# Side-chain replacements in an antibody Fv against acetolactate synthase

The target is acetolactate synthase from a Planctomycetota bacterium, possibly a single domain of it: MTMMHTITVVLDAQAATIQRLLGVVRRRGFELMRLDVSRTCSDGLFQARLRVRGSRRAETLIRQIANIVEVQQVALIQAASIRAA

The starting Fv, numbered sequentially along each chain, is: VH: QVQLVQSGGEVKKPGASVKVSCKASGYTSTHSYNSWVRQAPGQGLEWMGWIRPKNGRTNYEQKFQGRVTMTTDTSTGTAYMELRSLTSDDTAVYYCARDDNKNPLIYFLNALGVWGQGTTVTVSS VL: DIQLTQSPDSLAVSLGERATINCKSSQSLFDDFIQKNNLAWYQQKPGQPPKLLIYWASTRHSGVPDRFSGSGSGTDFTLTISSLQAEDVAVYYCQQENLQSSTFGGGTKVDIK

Here is the predicted structure of the unmutated complex.
């Protein structure tokens, strides 16, 4: 079953952290549909919201994102099924 | 089923330091945050800071900046809080606490579902 | 910094009656990141560590009796004990937290009568 997931991530605002996040998404077989990133003013963190599409288990993706050293928080906040056309 | 067991109470003189340990037994996650909270006699709860065992990142309440050091030993599942330059105002029960979140879709700073028994530190001249 | 103000400082409620405790924040506690109000409620009995009752403003922690409920959003939050029991005599604290800081309210002492 192909699913659309909305994932929020808080991670260190360093040059490679977004690349590392997107690498995990690609390596786990999810297609990136939307990425919004903002930098918080006072704490040196990025807040990222990802919309990804895939048929693999979200729990595995979330755990792999959480394993990134620079990731401070990650959560799946919405999941919706997508019927194949 | 996580339990937090803290080191025993201590009596200190002004100007000394204290280092309180907090050992987790049962399942422990390096993604959780270890928080330290103190309570002076007859007073409310005062947040001191947290440390994340995964990466050693710390965040201290402003009033403790420069006086507190929080560390972890992930091989033993033990967190430490050291408070330096003690005064009588530091007499309190010191608690460690962490979340007990089991949701595999969420890894973030959570409310404190597990608390240690507390360590009484008395600072007297 | 976020300030939390609890009211009342103390209250006495007859057994079986409703107890209501308020917590007001100086800033909204709605966290756009997780789409939840990041506020928790704790119970503390004498000589014991605090015990988590409610998190995310309204989610009851595991093992907490149904008589405890939380409500509110943004800046105004309420803990309700629908039918006070003798074992509910305690001090209750609200707490906000985020990656930058955490703050506890001043506490509300609940007694019988």
């Amino acid at each position: 079953m192909t699913m659309m997931h909305t994932i929020t991530v808080v991670l260190d605002a360093q040059a490679a952290t977004i690349q590392r996040l997107l690498g995990v998404v690609r390596r786990r077989g999810f297609e990136l549909m939307r990425l919004d990133v903002s930098r918080t003013c006072s704490d040196g963190l990025f807040q990222a919201r990802l919309r990804v599409r895939g048929s693999r288990r979200a729990e595995t993706l979330i755990r792999q994102i959480a394993n990134i050293v620079e990731v401070q928080q990650v959560a799946l906040i919405q999941a919706a099924s997508i019927r194949a056309a | 089923q996580v339990q937090l067991v803290q080191s025993g109470g201590e009596v200190k003189k002004p100007g000394a330091s204290v280092k309180v340990s907090c050992k987790a037994s049962g399942y422990t996650s390096t993604h959780s945050y270890n928080s330290w909270v103190r309570q002076a006699p007859g007073q409310g709860l005062e947040w001191m800071g947290w440390i994340r065992p995964k990466n050693g990142r710390t965040n201290y309440e402003q009033k403790f900046q420069g006086r507190v050091t929080m560390t972890t030993d992930t091989s033993t599942g033990t967190a430490y809080m050291e408070l330096r330059s003690l005064t009588s105002d530091d007499t309190a029960v010191y608690y460690c606490a962490r979340d007990d979140n089991k949701n595999p879709l969420i890894y973030f700073l959570n409310a404190l579902g597990v608390w240690g028994q507390g360590t009484t530190v008395t600072v007297s001249s | 910094d976020i300030q939390l103000t609890q009211s009342p400082d103390s209250l006495a409620v007859s057994l079986g009656e409703r107890a209501t405790i308020n917590c007001k924040s100086s800033q909204s506690l709605f966290d756009d990141f997780i789409q939840k109000n990041n506020l928790a409620w704790y119970q503390q009995k004498p000589g014991q560590p605090p015990k988590l009752l409610i998190y995310w403003a309204s989610t009851r922690h595991s093992g907490v009796p149904d008589r405890f409920s939380g409500s509110g959003s943004g800046t105004d939050f309420t803990l309700t004990i629908s039918s006070l029991q003798a074992e509910d005599v305690a001090v209750y604290y609200c707490q906000q937290e985020n990656l930058q800081s955490s703050t506890f309210g001043g506490g509300t002492k609940v007694d019988i009568k």

All structures and binding outcomes here come from computation, and none has been measured.

## Heavy and light loops along the Q72 strand

Carrying heavy N55T/F108E, the binder is probably much weaker than its parent, the starting design. In the parent, heavy N55 hydrogen-bonds to the backbone of target V69, and heavy F108 in CDR-H3 packs against target Q73. The mutant has no reliable pose, so its contacts are unknown, and neither the branched threonine nor the added charge can be singled out.

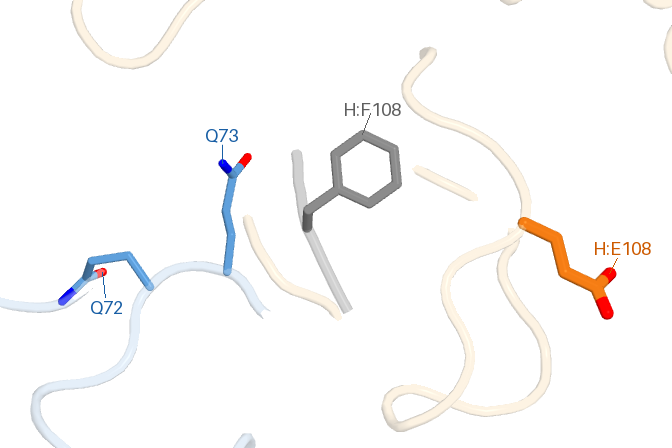
Heavy F108E, overlaid on the parent's pose near target Q72 and Q73, with the old side chain gray, the new one orange and target residues blue. Only one of the repeated predictions is pictured each time, with dashes for its possible hydrogen bonds; a bond that most other predictions lack is treated as absent in the text.

Versus the parent, heavy Y33V with light L99N is predicted to bind far worse. Heavy Y33 hydrogen-bonds to the backbone of target Q72, which a valine side chain cannot do, while light L99 rests on target Q73. Either loss could matter, and the complex is too uncertain to tell.

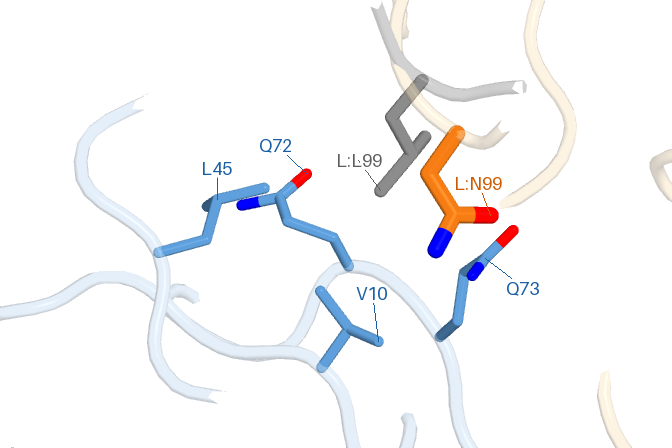
Light L99N, overlaid on the parent's pose, with target V10, L45, Q72 and Q73.

The next mutant combines heavy F108D and light L99F, and a severe impairment of predicted binding follows. Both original residues pack on target Q73. No dependable pose emerges, but charge on one side of that glutamine and extra bulk on the other may disturb the fit.

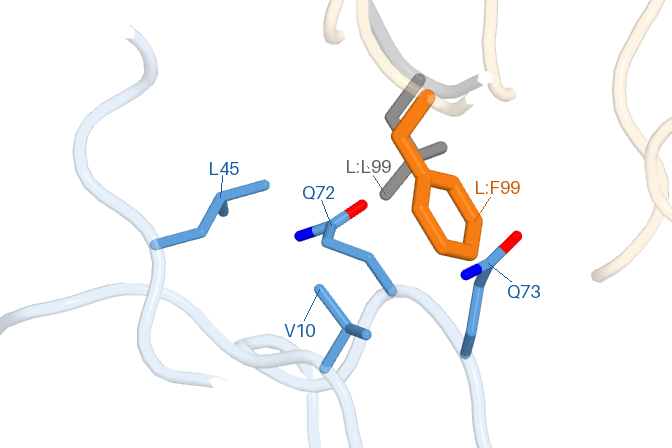
Light L99F, superposed on the parent's pose beside target V10, L45, Q72 and Q73.

The pairing of heavy R52L with light Q100D hurts predicted binding. Leucine cannot reproduce the hydrogen bonds from heavy R52 to the backbone of target V71 and Q72. Light Q100 hydrogen-bonds to target D43, which an aspartate would tend to repel. Both explanations remain inferences, as the mutant's placement is uncertain.

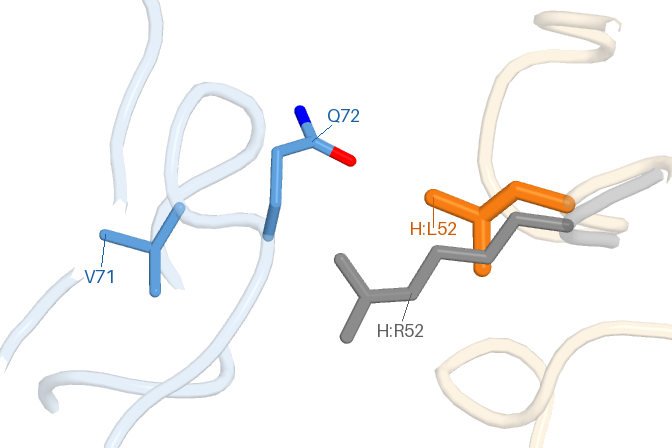
Heavy R52L, overlaid on the parent's pose, with target V71 and Q72.

## CDR-H3 and its neighbors

According to the structural model, heavy L105P decreases binding. The leucine packs against target A58, E59 and L76 and shares a backbone hydrogen bond with L76. Proline lacks an amide hydrogen and restricts the main chain, so it may spoil this pairing, although no trustworthy pose confirms that.

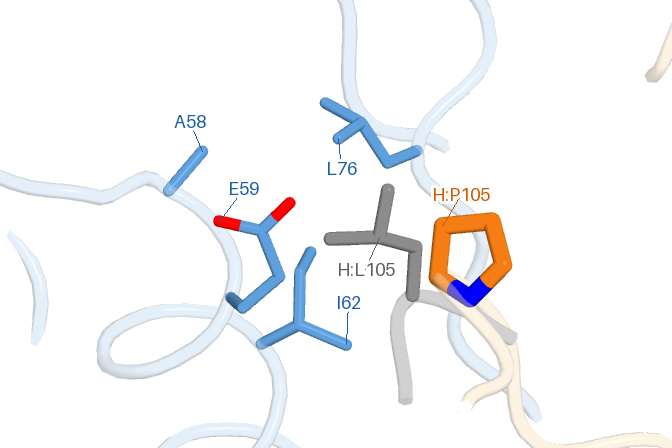
Heavy L105P with target A58, E59, I62 and L76.

The heavy L105I/Y107D mutant is expected to bind much less tightly than the parent. Heavy Y107 lies against target I62, R63 and A66 in the helix, packs on V74 in the strand and pairs with its backbone. Aspartate would offer this largely nonpolar patch a charge instead of a ring. The pose is unresolved, and the isoleucine may also contribute.

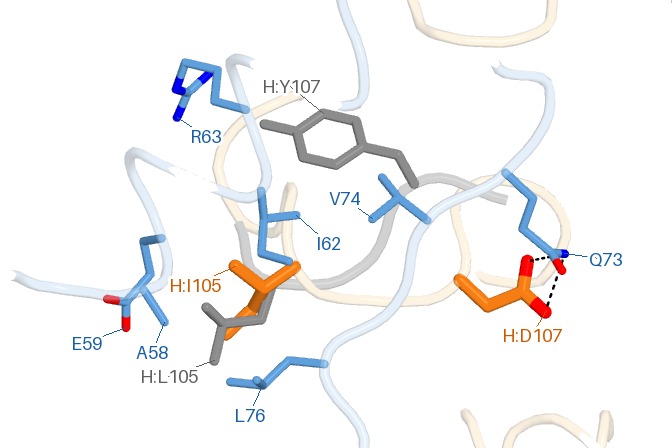
Heavy L105I/Y107D with target A58, E59, I62, R63, Q73, V74 and L76.

With heavy R57N in CDR-H2, the binder is probably far weaker. The arginine forms a salt bridge with target D12 and packs on Q72, whereas asparagine is short and neutral. Although the mutant cannot be placed reliably, this lone replacement suggests that the arginine's charge, reach or both are important.

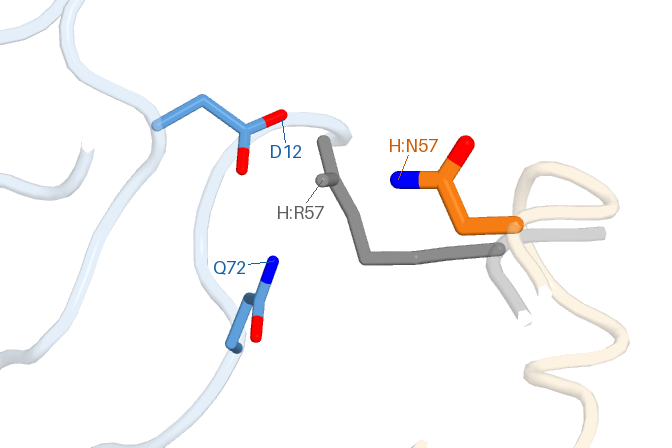
Heavy R57N with target D12 and Q72.

Compared with the parent, heavy I106N with light L99F binds far worse in the model. Heavy I106 covers target A75, a small nonpolar residue that gives an amide little to pair with, and light L99F again adds bulk beside target Q73. Without a credible pose, their effects cannot be separated.

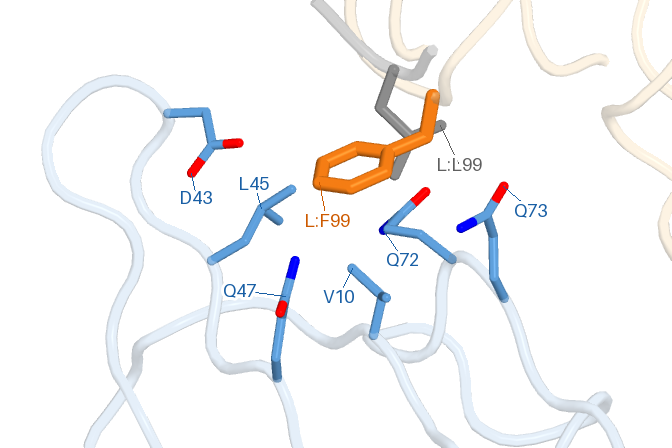
Light L99F, overlaid on the parent's pose among target V10, D43, L45, Q47, Q72 and Q73.

The heavy chain next receives L105M/Y107I, and predicted binding is greatly impaired. Both positions remain hydrophobic, so hydrophobicity alone seems insufficient. Isoleucine may fail to span target I62, R63, A66 and V74 as the tyrosine does, but the complex is poorly defined and the methionine is never tested alone.

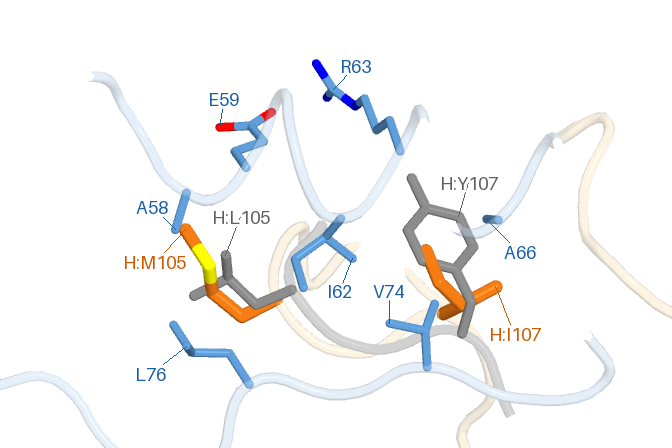
Heavy L105M/Y107I with target A58, E59, I62, R63, A66, V74 and L76.

The light L99E change is predicted to hurt binding badly, again leaving no reliable pose. It trades the leucine against target Q73 for a carboxylate near target V10, L45 and the acidic D43. Together with the asparagine and phenylalanine mutants, it is consistent with a preference for a nonpolar side chain of moderate size.

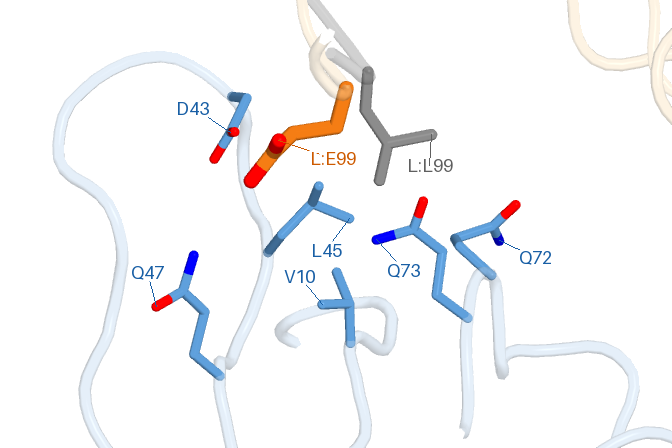
Light L99E, superposed on the parent's pose with target V10, D43, L45, Q47, Q72 and Q73.

In the structural model, heavy L105F/F108G greatly increases binding, and this mutant becomes the parent. Heavy F105 keeps the leucine's contacts with target A58, E59 and L76, including the backbone bond. Heavy G108 exchanges packing on target Q73 for a hydrogen bond from its own backbone, while heavy I106 loses contact with target A75. Glycine may let the loop settle in a way that glutamate and aspartate do not, though this pair alone cannot assign the credit.

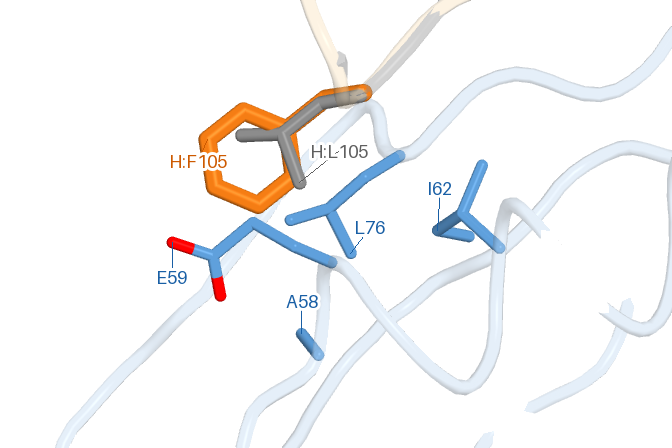
Heavy L105F with target A58, E59, I62 and L76.

The heavy F105D mutant is computed to bind much less tightly than the new parent. The aspartate retains the packing and backbone bond with target L76 and adds a hydrogen bond to Q78. However, it no longer packs on target A58 and E59, and it brings a like charge close to E59, which probably outweighs the new bond. Heavy R52 and K54 also lose hydrogen bonds to the target backbone.

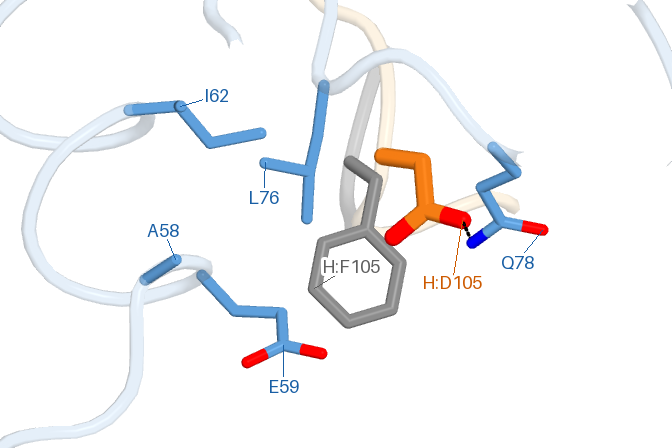
Heavy F105D with target A58, E59, I62, L76 and Q78.

## CDR-L1 and the heavy-chain contacts

Carrying light D32S, the binder is probably stronger, and the serine is carried forward. Either residue hydrogen-bonds to target R49 through its own backbone, so local contacts do not explain the gain. Elsewhere, light W56 comes to pack on target A75, and light L99 and heavy L109 regain target Q73, while heavy R52 and K54 lose some contacts.

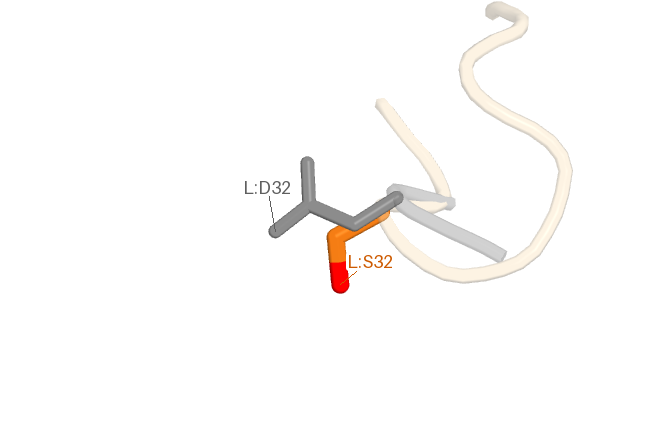
Light D32S, with no target residue close enough to be drawn.

Versus that parent, heavy R52K with light F33R is predicted to bind better, and both replacements are kept. Heavy K52 preserves the hydrogen bond to the backbone of target V71, as leucine could not, but stops packing on Q72, which heavy R57 takes up. Light F33 packs broadly on target T8 to V10 and Q47 to R49. The arginine packs only on V10, hydrogen-bonds to Q47 and uses its backbone to bond to T8, while both light-chain backbone bonds to target R49 disappear. Polar pairing may compensate for the lost packing, but neither replacement is isolated.

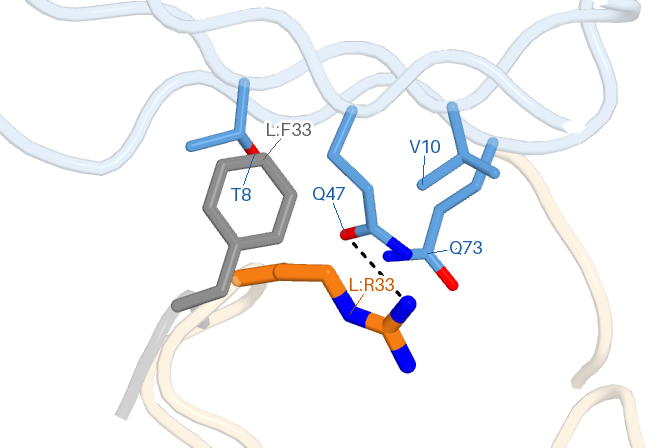
Light F33R with target T8, V10, Q47 and Q73, the old binder being overlaid on the new pose.

The binder is then changed by heavy F105L, with essentially no net effect on predicted binding, so the parent keeps its phenylalanine. Leucine holds target E59 and L76, including the backbone bond, but loses A58. This near equivalence suggests that the earlier gain from L105F/F108G owes more to the glycine, although the background has since changed.

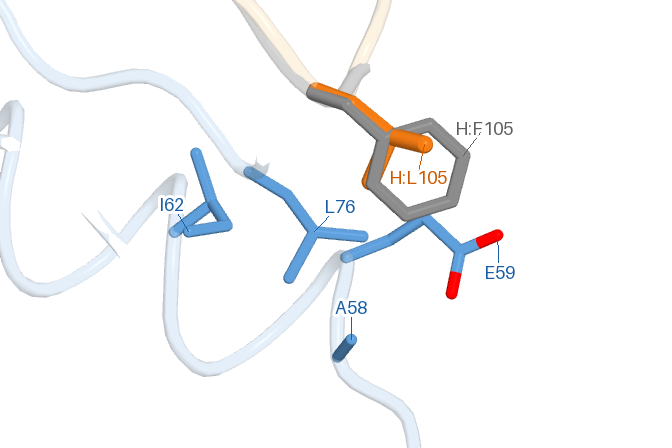
Heavy F105L with target A58, E59, I62 and L76.

## The interface as a whole

The best design carries heavy R52K/L105F/F108G and light D32S/F33R. It has a confidently modelled interface and is predicted to bind far better than the starting Fv.

Its sequence is: VH: QVQLVQSGGEVKKPGASVKVSCKASGYTSTHSYNSWVRQAPGQGLEWMGWIKPKNGRTNYEQKFQGRVTMTTDTSTGTAYMELRSLTSDDTAVYYCARDDNKNPFIYGLNALGVWGQGTTVTVSS VL: DIQLTQSPDSLAVSLGERATINCKSSQSLFDSRIQKNNLAWYQQKPGQPPKLLIYWASTRHSGVPDRFSGSGSGTDFTLTISSLQAEDVAVYYCQQENLQSSTFGGGTKVDIK

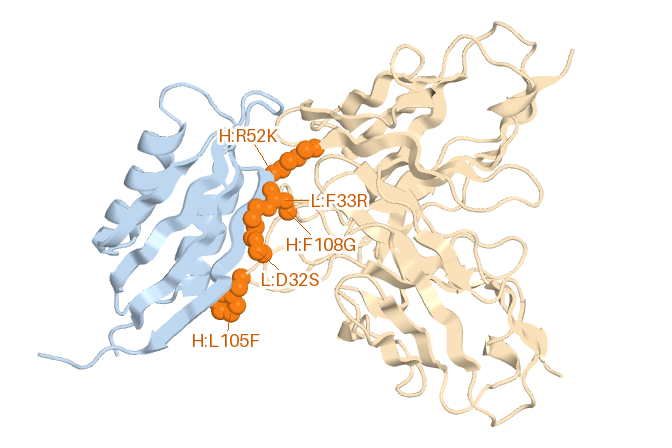
The final complex, with the target pale blue, the binder pale orange and side chains that differ from the start as orange spheres.

The predictions favor a CDR-H3 that pairs with the target backbone at V74 and L76 while packing against the adjacent helix. This calls for phenylalanine or leucine at heavy 105, with I106 retained over target A75, Y107 across target I62, R63, A66 and V74, and glycine at heavy 108.

Around this core, they favor heavy R57 opposite target D12, lysine or arginine at heavy 52 for the backbone of target V71, and retention of the hydrogen-bonding heavy Y33 and N55. In the light chain, they favor S32 and L99 and accommodate R33 beside target V10 and Q47.

They disfavor proline or aspartate at heavy 105, asparagine at heavy 57 and glutamate at light 99. Acidic residues at heavy 107, heavy 108 and light 100, and asparagine or phenylalanine at light 99, also look best avoided, although that evidence comes only from paired replacements.